The target is the molybdate transport system regulatory protein from Cytophagales: MAYKVKSRLWLESDEEMLLGMGRLRLLKALQVCGSISGAAKELGMSYRKAWHLIDSSNSHSKQPLVEKSTGGKNGGGAKLTPYGEKLLSNFEHLAAKCETFLEEEMDKMDWS

The starting binder is a nanobody, numbered sequentially along its chain: EVQLVESGGGLVQAGGSLRLSCVASGIKSFRYSTAWYRQPPGNERDWVATIGYWLTIYADSVKGRFTVSRDNAKNTLYLQMNSLEPEDTATYYCWDEYNKIWGQGTLVTVSS

Predicted starting complex, target first:
């Protein structure tokens, strides 16, 4: 039997949540699917809820994270802005480094 | 220098299974988002699956048949392919989203 460490990270702006697990999953799904409806379907949430989260994230960021795109084969026409791509990448880096650090520190400790 | 090397491709009958591996070298820590793509003969590369920090997403054409996984200790990405169909015939590539690097590819041929 081995212990696993878990953590939760979120980014705030003006004391409001900008990015947490749910919003990051939605932004990543949008990046892959190319549409809000596709991302919502993938995550099992309503289109209305997905749009609300995106709108909230856009209003709390220094620049829009998501913009509408011209329609295409992906339907629903939305994509991450360059700023949204950067924030998603930056936060993924932080989360990965945090997880690695925690695992390394756990390995140095006696849990027996 | 980061390099990705795929393996595990080959000839298999329809209904069969294969497991592909993608080994990364030149990296001391984890990848944040990594994907499998495939290129059928004479066609463009198509996205198959993405494994990111918070979620794993599959193309509709492979859902329920393919499973992607990652062993971070070995810097290895896996694609378990079950219930293979002739339409799955393609060269399969792994993609490191962070470093923007493709592997060399491994050929999968599914005979009817």
């Amino acid at each position: 039997m081995a212990y696993k460490v878990k953590s939760r990270l979120w980014l705030e702006s003006d004391e409001e949540m900008l990015l947490g697990m749910g919003r990051l999953r939605l932004l990543k799904a949008l990046q892959v699917c190319g549409s809000i409806s596709g991302a919502a379907k993938e995550l099992g949430m309503s289109y209305r809820k997905a749009w609300h989260l995106i709108d909230s994230s856009n209003s709390h960021s220094k620049q829009p994270l998501v913009e509408k795109s011209t329609g295409g084969k992906n339907g629903g026409g939305a994509k991450l802005t360059p700023y949204g791509e950067k924030l998603l990448s930056n936060f993924e880096h932080l989360a990965a480094k945090c997880e690695t650090f925690l695992e390394e520190e756990m390995d140095k400790m006696d849990w027996s | 220098e980061v390099q990705l090397v795929e393996s595990g491709g080959g000839l298999v009958q329809a209904g069969g299974s294969l497991r592909l591996s993608c080994v990364a070298s030149g990296i001391k820590s984890f990848r944040y988002s990594t994907a499998w793509y495939r290129q059928p003969p004479g066609n463009e590369r198509d996205w198959v699956a993405t494994i990111g920090y918070w979620l794993t997403i599959y193309a509709d054409s492979v859902k329920g048949r393919f499973t992607v996984s990652r062993d971070n200790a070995k810097n290895t990405l896996y694609l378990q392919m079950n219930s293979l169909e002739p339409e799955d015939t393609a060269t399969y590539y792994c993609w490191d989203e962070y470093n923007k690097i493709w592997g060399q590819g491994t050929l999968v041929t599914v005979s009817s």

All structures and binding changes here come from a computational model judging predicted interfaces, not from measurement.

How does the L55R variant, altered in CDR2, compare with the starting design in affinity? It is predicted to fall far short, so the starting design remains the current lead. L55 rests against the target's R25 and K28, whereas the variant cannot be placed reliably. A positive charge between two basic residues is probably repelled.

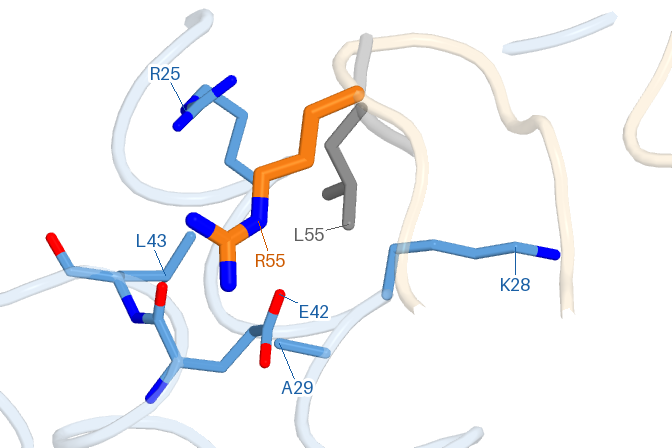
L55R overlaid on the earlier pose near target R25 and K28, with the old side chain gray, the new one orange and target residues blue. Here and below, any dashes link polar atoms that lie close in one sampled model; some don't hold up in repeat predictions, and the text doesn't count them.

Does I57P, also in CDR2, strengthen binding? No, predicted binding gets far weaker. I57 lies against target A29, V32 and E42, and with proline the model finds no convincing arrangement. Proline restricts the backbone and lacks an amide hydrogen, so it may distort this segment.

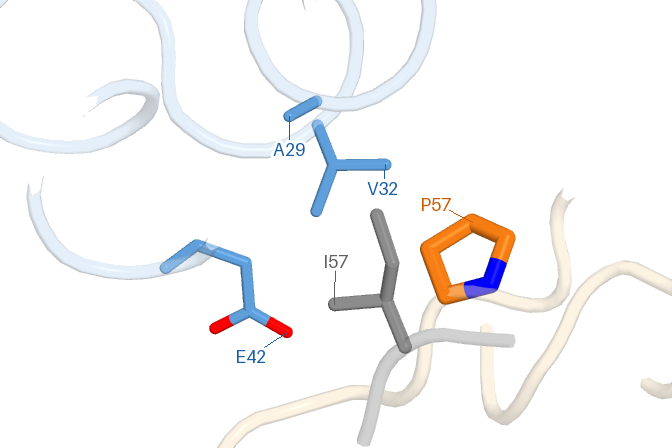
I57P beside target A29, V32 and E42.

What does W54V in CDR2 do to affinity? It raises predicted affinity and enters the current lead. Valine gives up tryptophan's contacts with target L88, F91 and E92, but keeps M21, L24 and R25, including the backbone hydrogen bond to R25. Elsewhere, binder S29 gains a hydrogen bond to target T100 and binder Y53 reaches M21, while a contact with target A29 and a hydrogen bond to H93 disappear. The smaller residue may let the loops settle more favorably.

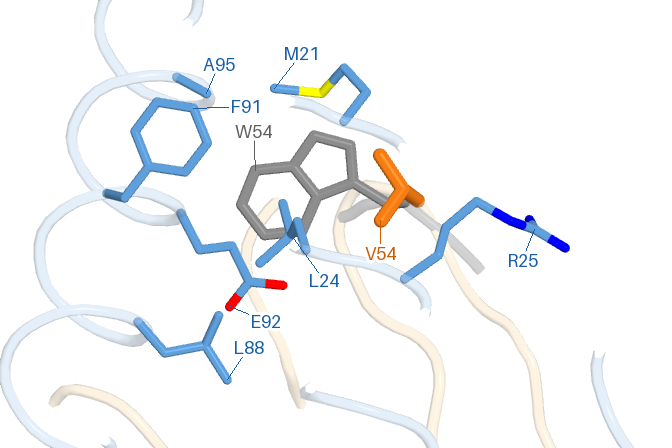
W54V among target M21, L24, R25, L88, F91 and E92.

How does the neighboring replacement Y53N compare with the current lead? Its modelled affinity is much lower. Y53 spans target M21, E92, A95, A96 and E99, hydrogen bonding to E99 and through the backbone to E92. Asparagine only grazes this patch, and binder R31 and Y32 also lose packing. It seems too short and polar for the space.

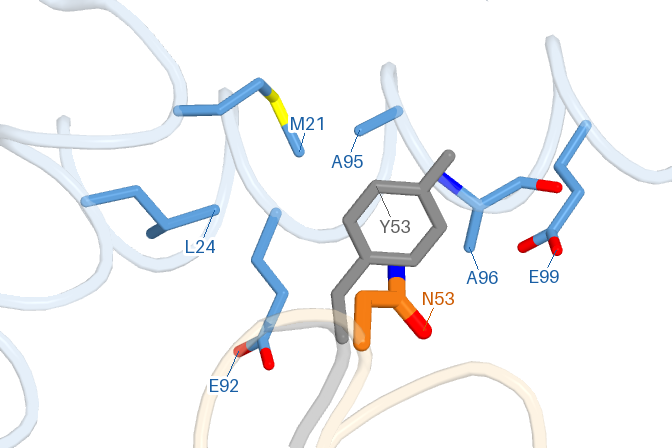
Y53N with target M21, E92, A95, A96 and E99.

Does Y53L strengthen binding? Yes, in the model it does, and it is carried forward. Leucine covers the same target residues as tyrosine and keeps the backbone bond to E92, although the hydrogen bond to E99 goes and binder V54 leaves M21. Together with the asparagine trial, this suggests that hydrophobic filling matters more here than a polar tip.

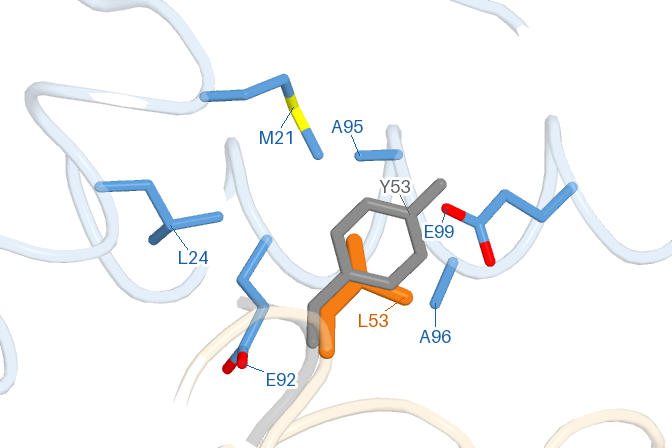
Y53L with target M21, E92, A95, A96 and E99.

What does L55Q do to affinity? It lowers the computed affinity, and the current lead stands. Leucine now touches target K28 and A29; glutamine instead lies along R25 and hydrogen bonds to its backbone. Binder I57 regains A29, while binder L53 loses E99. The new bond apparently does not repay the lost packing.

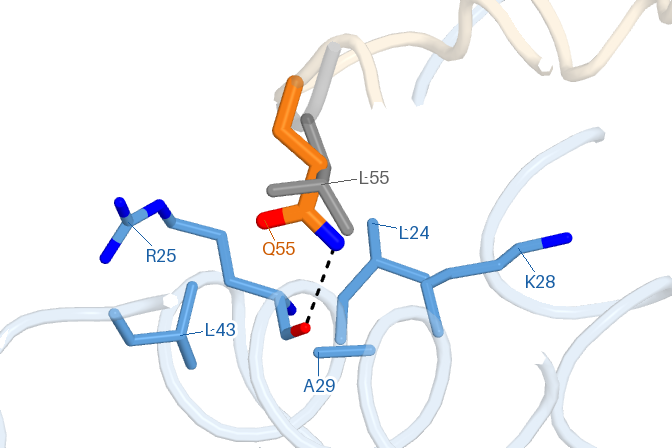
L55Q near target R25, K28 and A29.

How does the CDR2 variant G52T/L55Q compare with the current lead? It is predicted to bind better, and both replacements are kept. Glycine hardly reaches target E92, whereas threonine presses against target K28. Glutamine again trades K28 and A29 for R25, while binder L53 gains L24 and binder I57 gains A29. Since L55Q alone does worse, threonine evidently helps in this pairing, perhaps by covering the lysine that leucine vacates. Its effect without glutamine is untested.

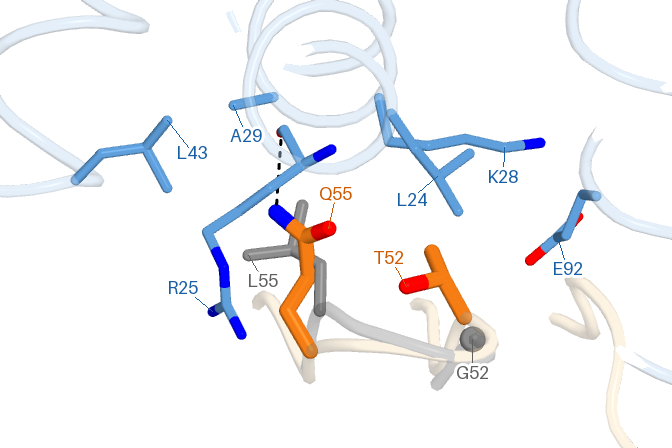
G52T/L55Q near target L24, R25, K28, A29 and E92.

Does I57A strengthen binding? No, binding is expected to be far weaker. Of isoleucine's target partners A29, V32 and E42, alanine retains only V32, and the salt bridge from binder framework residue K63 to E42 is lost too. A methyl group seems too small to cover this surface.

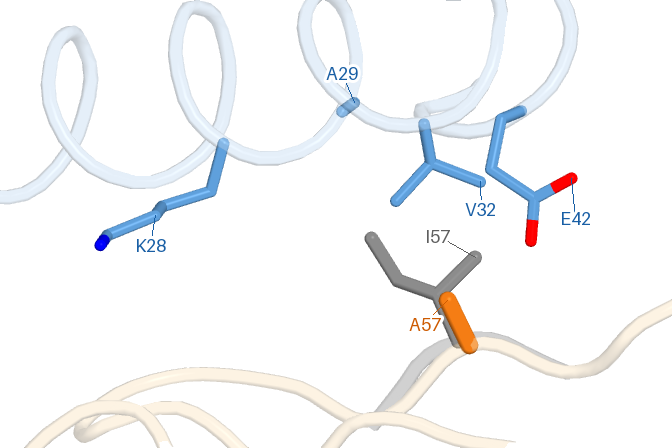
I57A beside target A29, V32 and E42.

What does Y98T in CDR3 do to affinity? The model says it lowers it. Tyrosine leans on target S89 and H93, but threonine reaches only H93. Binder S29 also loses packing on T100, and binder E97 loses its salt bridge to target K28. The broad ring may steady contacts beyond its own.

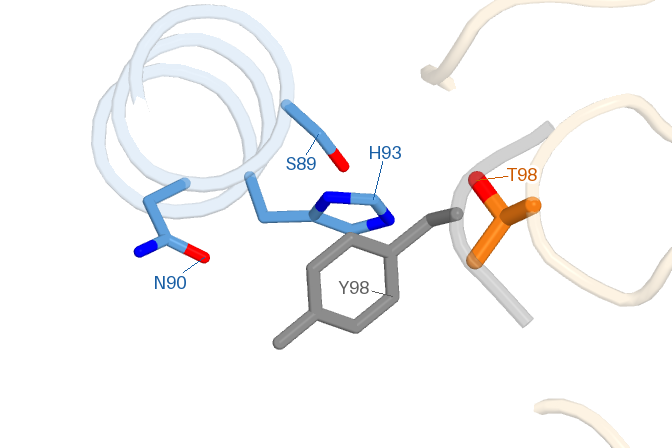
Y98T beside target S89, N90 and H93.

How does I57L compare with the current lead? It comes out ahead in predicted affinity and becomes the current lead. Leucine preserves the contacts with target A29, V32 and E42 and adds target K28. As the two side chains are equal in size, the gain probably comes from branching that better fits the helix surface.

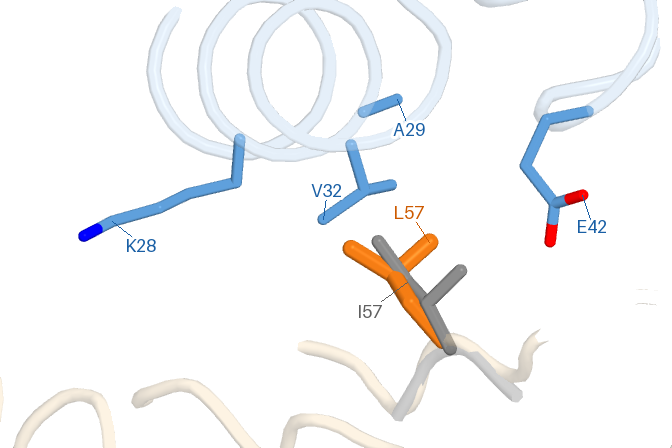
I57L beside target K28, A29, V32 and E42.

Does Y98S strengthen binding? No, computed binding weakens. Serine offers a hydrogen bond to target H93 in place of tyrosine's packing on S89 and H93. In CDR1, the binder's own K28 loses its salt bridge to target E104, and its S29 parts from T100. A small polar group appears to be a poor substitute for the ring.

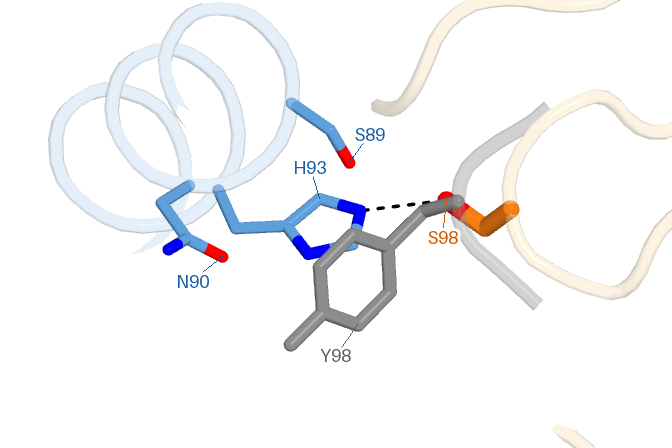
Y98S beside target S89, N90 and H93.

What does S33Y in CDR1 do to affinity? It sharply lowers predicted affinity. Serine hydrogen bonds to target K28 and E92, with a backbone bond to E92 as well. The tyrosine variant yields no trustworthy placement, so its contacts are unknown, but a bulky ring would plausibly crowd this polar junction.

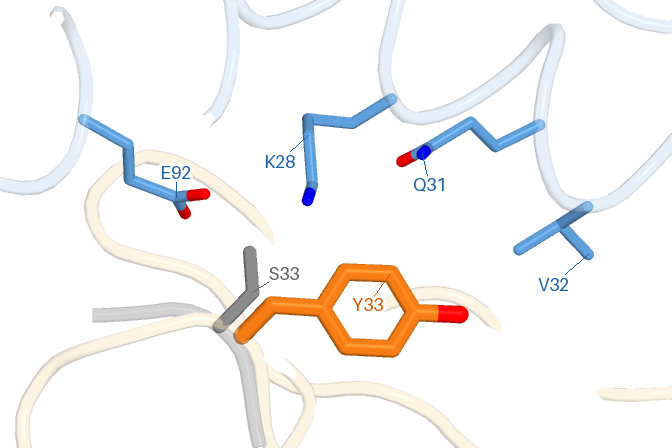
S33Y near target K28, Q31, V32 and E92.

How does V54Q compare with the current lead? It falls short in modelled affinity. Glutamine keeps valine's packing on target L24 and R25, and both touches M21 and hydrogen bonds to its backbone. However, the backbone bond to R25 disappears and binder L53 loses M21, so glutamine may gain its contacts at its neighbor's expense.

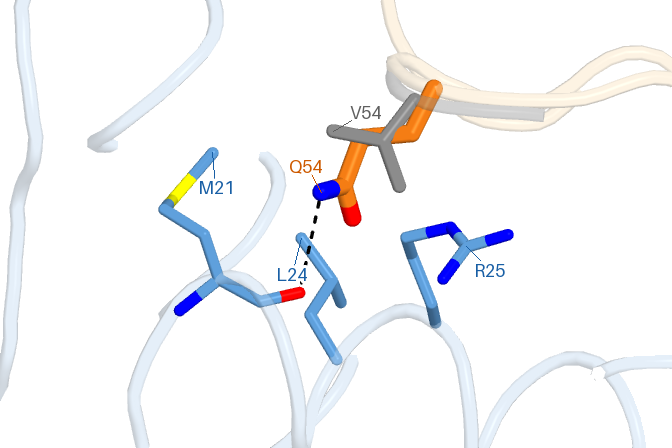
V54Q with target M21, L24 and R25.

Does Y98Q strengthen binding? No, the prediction is weaker binding. Glutamine still touches target H93 and swaps packing on S89 for a hydrogen bond, while binder Y32 loses contact with H93. A flexible amide probably supports this region less well than a flat ring.

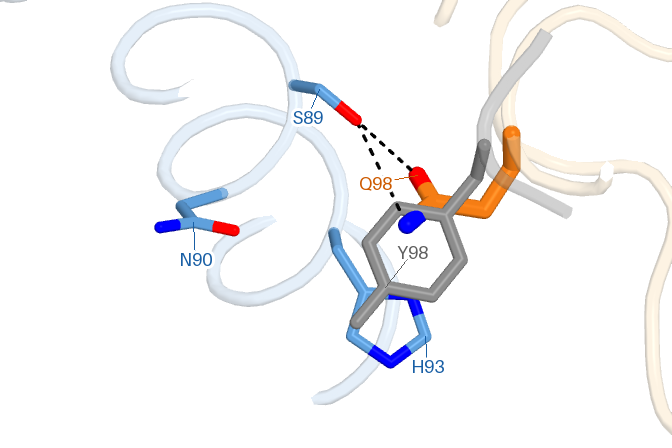
Y98Q beside target S89, N90 and H93.

What does Y98K do to affinity? It is expected to lower it. Lysine retains target H93 but not S89, and binder S29 and L53 lose packing on T100 and M21, respectively. Binder E97 also ends up near target E92, so repulsion between the acids may add to the cost of losing the ring.

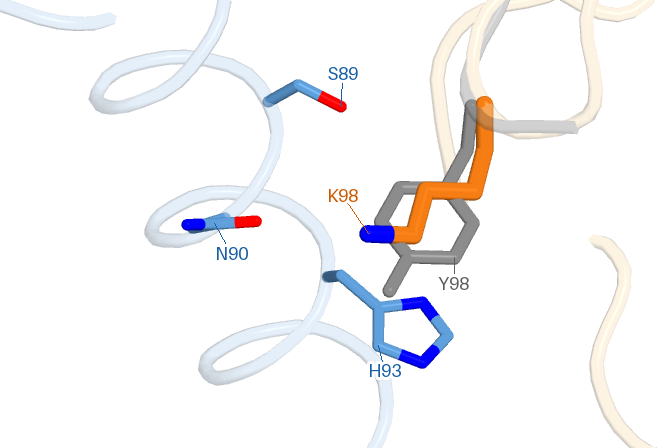
Y98K beside target S89, N90 and H93.

How does R31K in CDR1 compare with the current lead? Its predicted affinity is a close match, and the replacement is not adopted. Both residues form salt bridges to target E99 and E103 and lie against E99 and T100. Lysine drops the hydrogen bond to T100 and picks up A96, suggesting that the shared positive charge is what counts.

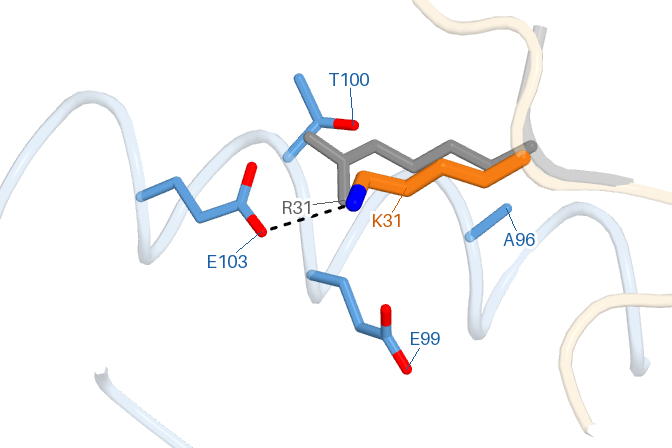
R31K with target A96, E99, T100 and E103.

The best design overall carries G52T/Y53L/W54V/L55Q/I57L and is predicted to bind far better than the start: EVQLVESGGGLVQAGGSLRLSCVASGIKSFRYSTAWYRQPPGNERDWVATITLVQTLYADSVKGRFTVSRDNAKNTLYLQMNSLEPEDTATYYCWDEYNKIWGQGTLVTVSS

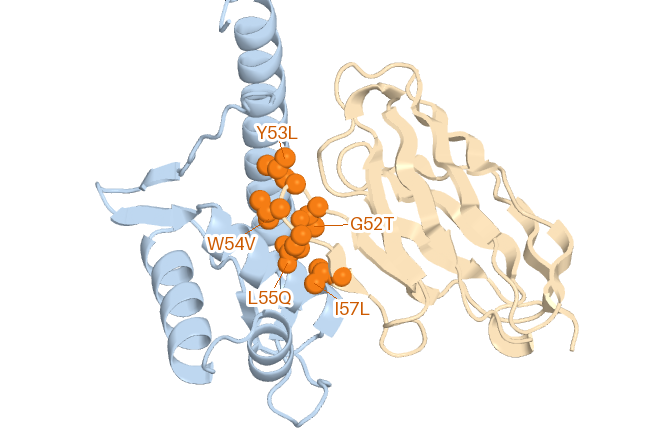
The final complex, with the target pale blue, the binder pale orange and side chains that differ from the start as orange spheres.

Against this target, the predictions favor a binder whose CDR2 lays moderately sized hydrophobic side chains on the helices: leucine at 53 between target M21 and A95, valine at 54 against L24 and R25, and leucine at 57 across K28, A29, V32 and E42. Glutamine at binder position 55 is favored only alongside threonine at 52, which covers target K28.

Around that core, they favor a small hydrogen-bonding serine at binder position 33, tyrosine's ring at 98 against target S89 and H93, and either arginine or lysine at 31 facing E99 and E103. They disfavor arginine at 55 beside the target's basic residues, proline or alanine at 57, amide side chains at 53 or 54, a bulky ring at 33, and nonaromatic polar residues at 98, even where these offer a new hydrogen bond.